Interviewer: The target is a CdiI immunity protein domain-containing protein from Micrococcales: MGERHGKSRPRREDPISYFGAAYFHQDYDLEASEPLGVVRNFAGSVNEETISSLRREIVRLLADAQDEDALAHRWINEADSYYDPRDDGISLRDWFESVVRVLDGRE

The starting binder is a nanobody: QVQLVESGGGLVQAGDSLRLSCAASGRLDDVFSEGWFRQAPGKERERVASIYLLFGHTDYADSVKGRFTISRDNAKRTLYLQMNTLKPEDTAVYYCAAYAFRKKTYWGQGTQVTVSS

Here is the predicted structure of the unmutated complex.
């Protein structure tokens, strides 16, 4: 489900897609020393409603995804993220769970 | 192709201020975030400041917090970096970048900032 170009930009209003595109852009590794540092920058700069919206969508994704390939497609291909956790030996499920922990203030 | 163009660099003394500007040579659609980066001779490029356009939030490298301010004039579609209390260690080429939908990335050519003691 994308949004029409006219009044709202596709994927920019989808919390996961915005998060991937805006924060894990081509030069994300210049923004922080590790990928979770980028997540901490996000959490420290946006309001609680935005954090809650992203968190809810990630939890829903984790509940609904059939396998790692589905999670990877969502994060890399749909959200336009330049960060693939598998390059660090981290599963997509573990990555998204770590993101939730940061959003909850636990890392 | 659309290119970003920085301006406002120069030679100044420690303690001085400078304001850098960044404008696009044409229209940039669907930009999600913009930033200022710098590279000193023999060093890796580093992030100075970022602005995330949907909500207008900003973030800064620790070394410039409280001295530098990133901002945008949406009407002019111009990104700024106000640099106050400049130090010799701020000497670098400063670059702006913009990140847009469909993994499009735009960089400027850079502007030299030199801070003498």
């Amino acid at each position: 489900m994308g949004e029409r170009h006219g009044k709202s930009r596709p994927r920019r209003e989808d919390p996961i897609s915005y998060f991937g595109a805006a924060y894990f852009h081509q030069d994300y590794d210049l923004e922080a020393s590790e990928p979770l540092g980028v997540v901490r920058n996000f959490a420290g700069s946006v309001n609680e409603e935005t954090i809650s919206s992203l968190r809810r969508e990630i939890v829903r994704l984790l509940a609904d995804a059939q396998d790692e390939d589905a999670l990877a497609h969502r994060w890399i291909n749909e959200a336009d993220s330049y960060y693939d956790p598998r390059d660090d030996g981290i599963s997509l499920r573990d990555w998204f769970e770590s993101v939730v922990r940061v959003l909850d203030g636990r890392e | 192709q659309v290119q970003l163009v920085e301006s406002g660099g120069g030679l100044v003394q420690a303690g001085d201020s400078l304001r850098l500007s960044c404008a696009a040579s044409g229209r940039l659609d669907d930009v999600f975030s913009e930033g200022w980066f710098r590279q000193a001779p023999g060093k890796e490029r580093e992030r100075v400041a970022s602005i995330y356009l949907l909500f207008g939030h900003t973030d800064y490298a620790d070394s410039v917090k409280g001295r530098f301010t990133i901002s945008r004039d949406n009407a002019k579609r111009t990104l700024y970096l106000q640099m106050n209390t400049l130090k010799p260690e701020d000497t670098a080429v400063y670059y702006c970048a913009a990140y847009a939908f469909r993994k499009k990335t735009y960089w400027g050519q850079g502007t030299q900032v030199t801070v003498s003691s």

All structures and binding changes here are computed predictions, not laboratory measurements.

With each chain numbered sequentially, the first replacement in the binder is Phe55→Thr. What happens?

Designer: Phe55, in the CDR2 loop, rests against the target's Thr50. The replacement is predicted to impair binding severely. No reliable complex emerges, but threonine may be too small to stand in for the ring.

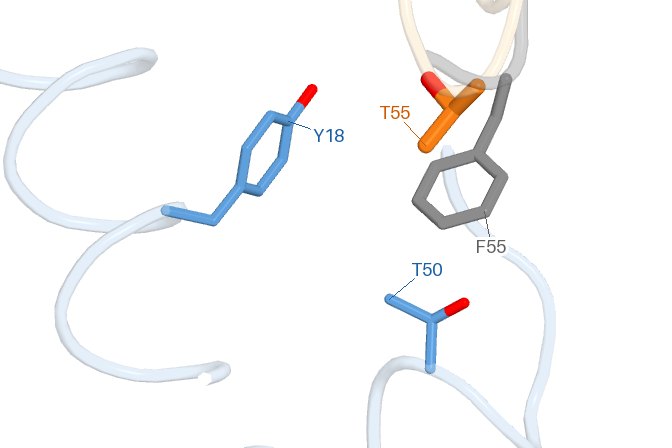
Phe55→Thr, with the old side chain gray, the new one orange, and target residues Tyr18 and Thr50 blue. Only one of the repeated predictions is pictured each time, with dashes for its possible hydrogen bonds; some don't hold up in repeat predictions, and the text doesn't count them.

Interviewer: What about Tyr99→Arg, in CDR3?

Designer: Tyr99 lies against the target's His25 and Asp27 and hydrogen-bonds to Asp27. Arginine is predicted to impair binding greatly, leaving the binder's placement uncertain. A positive charge near that aspartate apparently cannot substitute for tyrosine's fit.

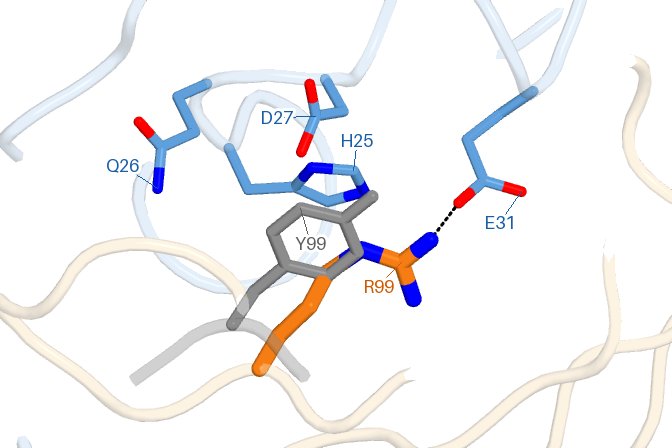
Tyr99→Arg, with target residues His25, Gln26, Asp27 and Glu31.

Interviewer: And Phe101→Leu, in the same loop?

Designer: Phe101 sits against the target's Arg11. Leucine is predicted to improve binding, so this becomes the baseline, the design that later rounds build on. It only grazes target Asp80, but binder Ser33 and Phe55 gain contact with target Ala22 and Tyr18, respectively. Binder Lys103 gains a hydrogen bond to the target's Ser81 backbone, while binder Asp59 loses one to Asn41. The smaller side chain may let the loops settle better.

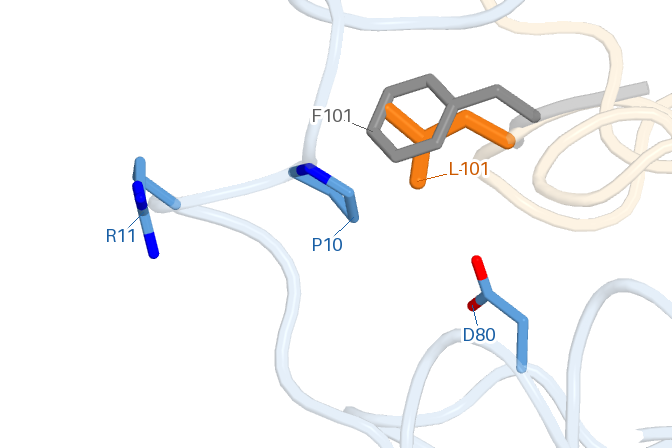
Phe101→Leu, with target residues Pro10, Arg11 and Asp80.

Interviewer: How does Phe55→Gly fare?

Designer: The ring now touches the target's Tyr18 and Thr50, and removing it is predicted to impair binding. Glycine scarcely reaches target Arg4, and binder Tyr52 loses its hydrogen bond to target Glu31. Lost nonpolar packing is the likely cost.

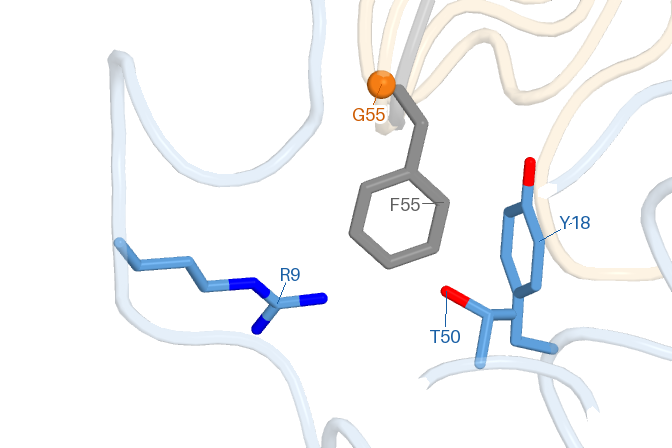
Phe55→Gly, with target residues Arg9, Tyr18 and Thr50.

Interviewer: What does Arg102→Val do in CDR3?

Designer: Arg102 hydrogen-bonds through its backbone to the target's Asp80. Valine is predicted to impair binding. Only a faint contact with Asp80 remains, perhaps because the branched side chain favors a different backbone shape.

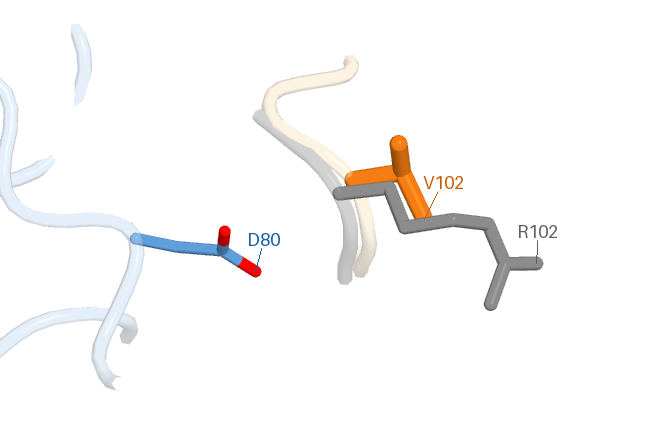
Arg102→Val, with target residue Asp80.

Interviewer: And Ala97→Leu?

Designer: Ala97, at the base of CDR3, just brushes the target's Met1. This round is predicted to impair binding sharply. There is no dependable pose to inspect, though leucine may crowd a spot with room only for something small.

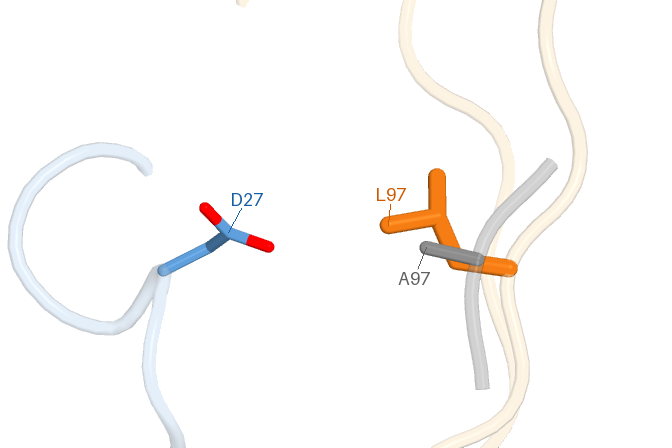
Ala97→Leu, with target residue Asp27.

Interviewer: What about Tyr99→Phe?

Designer: Tyr99 still contacts the target's His25 and Asp27. Deleting just its hydroxyl is predicted to impair binding severely. No convincing complex forms, which suggests that the hydrogen bond to Asp27 matters and the ring alone is insufficient.

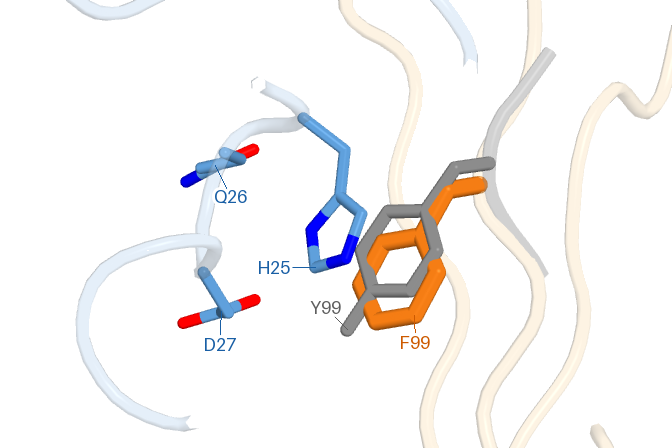
Tyr99→Phe, with target residues His25, Gln26 and Asp27.

Interviewer: And Phe55→Asn?

Designer: Exchanging the ring that meets target Tyr18 and Thr50 for an amide is predicted to impair binding. Asparagine only skims the target's Tyr18, Tyr23 and Val46, and binder Tyr52 again loses its bond to Glu31. This largely nonpolar patch seems to need hydrophobic bulk, though the contacts don't explain why threonine fares worse than glycine or asparagine.

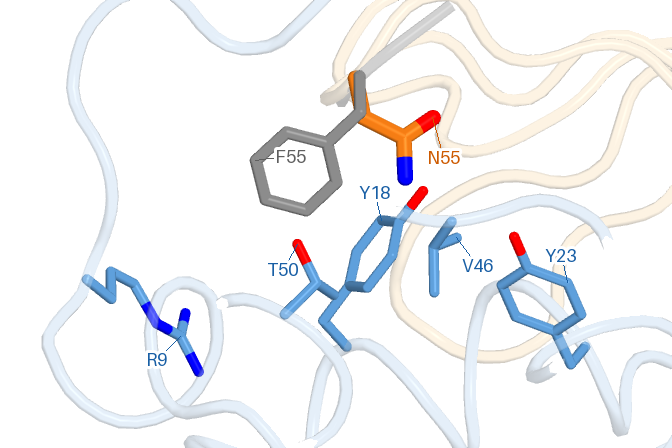
Phe55→Asn, with target residues including Tyr18, Tyr23, Val46 and Thr50.

Interviewer: What happens with Ser50→Arg, in CDR2?

Designer: Ser50 hydrogen-bonds to the target's Glu31. Arginine is predicted to impair binding heavily, and the binder finds no trustworthy position. Although its charge complements glutamate, it is probably too long for the space.

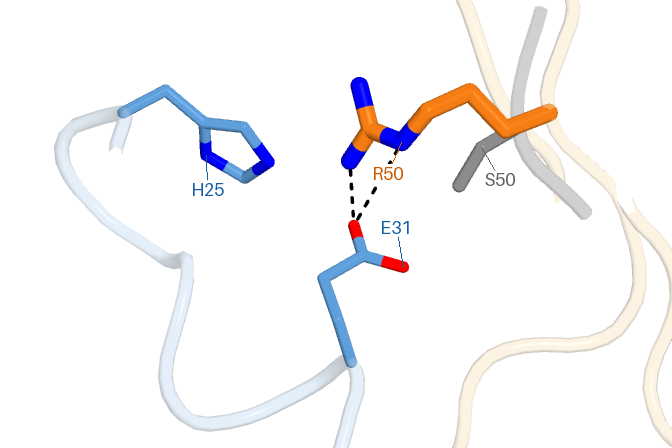
Ser50→Arg, with target residues His25 and Glu31.

Interviewer: And Arg27→Asn, in CDR1?

Designer: Arg27 makes only glancing contact with the target's Glu3. The change is predicted to impair binding. Asparagine has no consistent partner, and the binder shifts on the target. Losing a longer-range charge attraction could contribute.

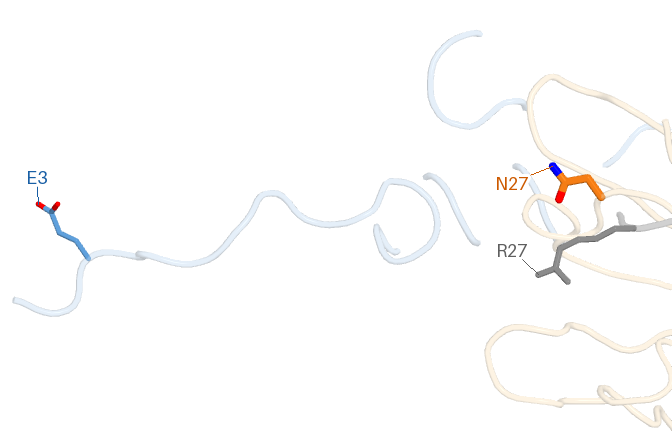
Arg27→Asn, with target residue Glu3.

Interviewer: How about Asp59→Ser?

Designer: Asp59, in CDR2, leans on the target's Asn41. Predicted binding is about the same, so the baseline stays. Serine hardly reaches Asn41, suggesting that this contact contributes little.

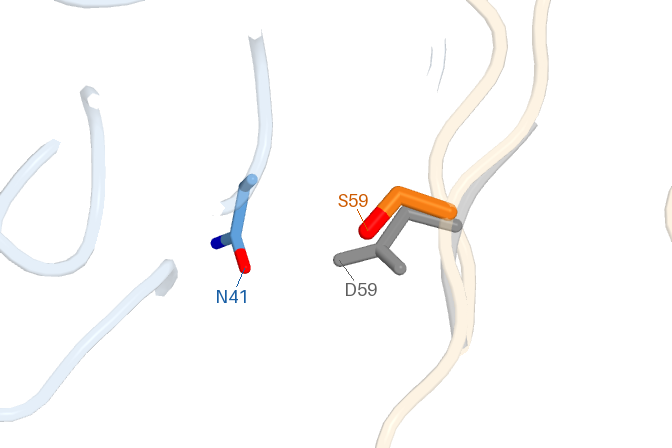
Asp59→Ser, with target residue Asn41.

Interviewer: And nearby, His57→Tyr?

Designer: His57 touches the target's Ser45 and Val46 and hydrogen-bonds to the Ser45 backbone. Tyrosine is predicted to leave binding essentially unchanged and is not kept. It preserves the packing and bonds to the target's Asn47 backbone instead, apparently an even trade.

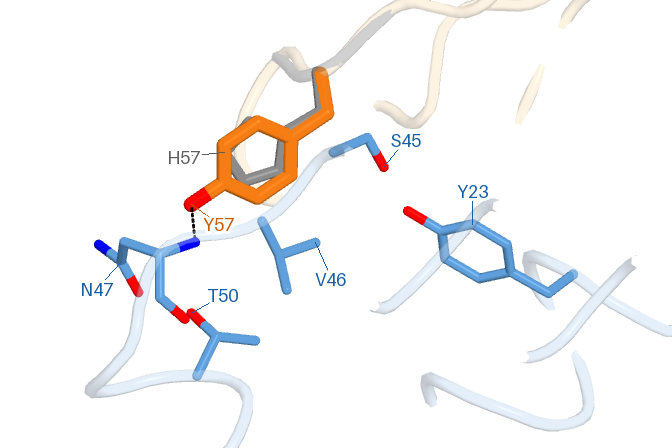
His57→Tyr, with target residues including Ser45, Val46 and Asn47.

Interviewer: What does Gly56→Asp do?

Designer: Gly56, also in CDR2, has no lasting contact with the target. Aspartate is predicted to improve binding and joins Leu101 in the baseline. It has no steady partner either, but neighboring Phe55 gains packing against target Tyr23 and Phe42. Binder Glu34 gains a hydrogen bond to the target's Met1 backbone, while CDR3 loses those to target Asp80 and Ser81. Replacing a flexible glycine may steady the loop and seat Phe55 better.

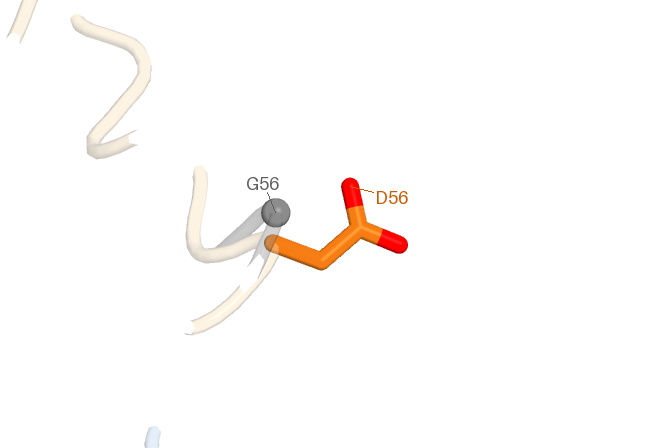
Gly56→Asp, with no target residue close enough to be drawn.

Interviewer: And Leu54→Glu, in that loop?

Designer: Leu54 lies against the target's Arg4 and Tyr18. Little change in binding is predicted, and leucine stays. Glutamate still touches Tyr18 and bonds to it through its own backbone, while CDR1 trades contacts with target Gly2 and His5 for Gly6. The gains and losses may cancel.

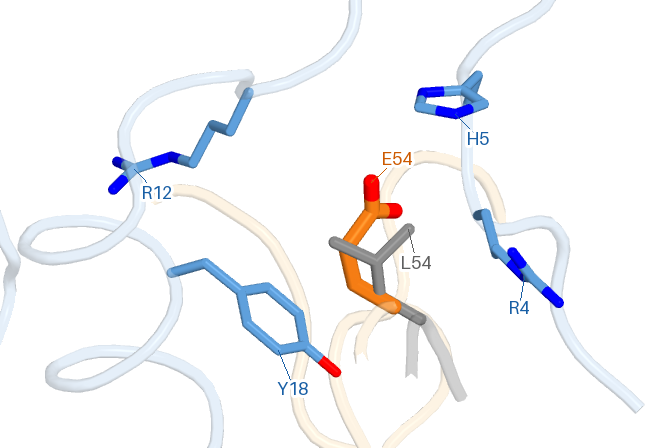
Leu54→Glu, with target residues Arg4, His5, Arg12 and Tyr18.

Interviewer: What about Phe32→Asn, in CDR1?

Designer: Phe32 contacts the target's His5, Tyr18, Ala21 and Ala22. The replacement is predicted to improve binding and is carried forward. Asparagine still touches Tyr18 and Ala22, hydrogen-bonds to target Arg4, and bonds through its backbone to Tyr18. The backbones of binder Val31 and Leu53 gain bonds to Arg4 and Tyr18, respectively, as contacts with His5 fall away. A smaller polar residue seems to allow a better hydrogen-bond network.

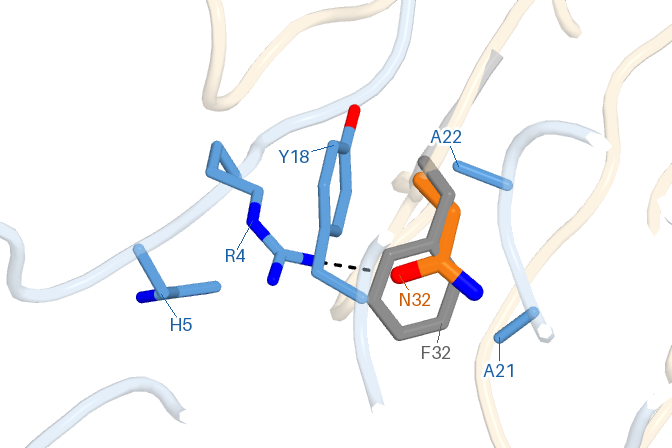
Phe32→Asn, with target residues Arg4, His5, Tyr18, Ala21 and Ala22.

Interviewer: How does Tyr99→Asp fare?

Designer: Tyr99 retains its contacts with target His25 and Asp27. Aspartate is predicted to impair binding greatly, with no credible pose. It removes the ring and probably repels Asp27.

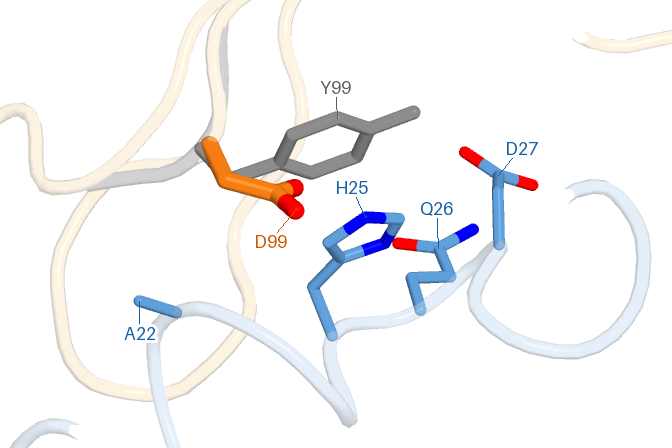
Tyr99→Asp laid onto the earlier design's pose, with target residues Ala22, His25, Gln26 and Asp27.

Interviewer: And Tyr99→Arg on this baseline?

Designer: It replaces the same tyrosine against target His25 and Asp27, and again is predicted to impair binding severely. The placement is unresolved, so the gains elsewhere apparently cannot cover for this loss.

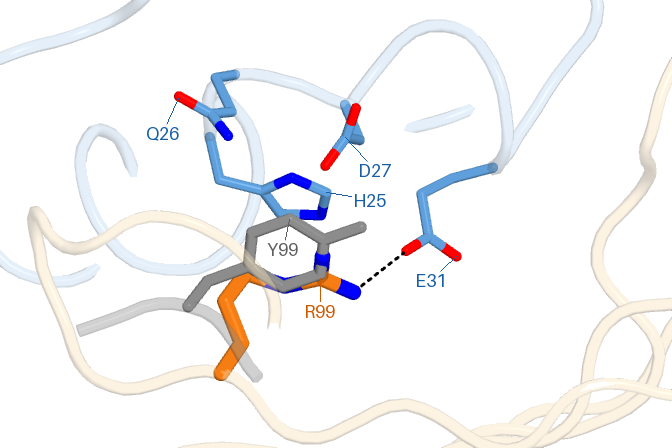
Tyr99→Arg, with target residues His25, Gln26, Asp27 and Glu31.

Interviewer: Which design comes out best?

Designer: The one carrying Phe32→Asn/Gly56→Asp/Phe101→Leu, with a confidently modelled interface and far better predicted binding than the start: QVQLVESGGGLVQAGDSLRLSCAASGRLDDVNSEGWFRQAPGKERERVASIYLLFDHTDYADSVKGRFTISRDNAKRTLYLQMNTLKPEDTAVYYCAAYALRKKTYWGQGTQVTVSS

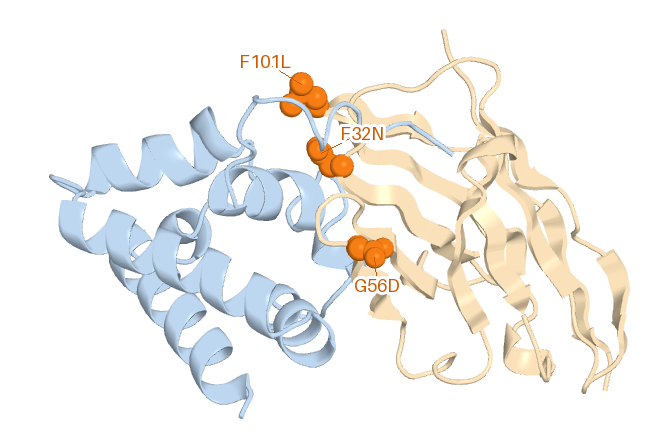
The whole final complex, with the target pale blue, the binder pale orange, and the side chains changed by Phe32→Asn/Gly56→Asp/Phe101→Leu as orange spheres.

Interviewer: So what does this target want from a binder?

Designer: The predictions favor two aromatic anchors: Tyr99, with its hydroxyl, against target His25 and Asp27, and Phe55 against target Tyr18, Tyr23, Phe42 and Thr50. They also favor compact hydrogen-bonding residues, with Ser50 facing target Glu31 and Asn32 beside target Arg4 and Tyr18. Binder Asp56 and Leu101 seem to help indirectly, while positions 54, 57 and 59 tolerate the replacements tried.

Contacts with the target's N-terminus deserve caution, since its Met1 is modelled against binder Leu4, Cys22 and Leu79, which are normally buried in a nanobody.

In the binder, the predictions argue against small or polar residues at 55, bulky ones at 50 or 97, and giving up Arg27, Arg102 or especially Tyr99. They favor a side chain that fits over one that merely complements a nearby charge.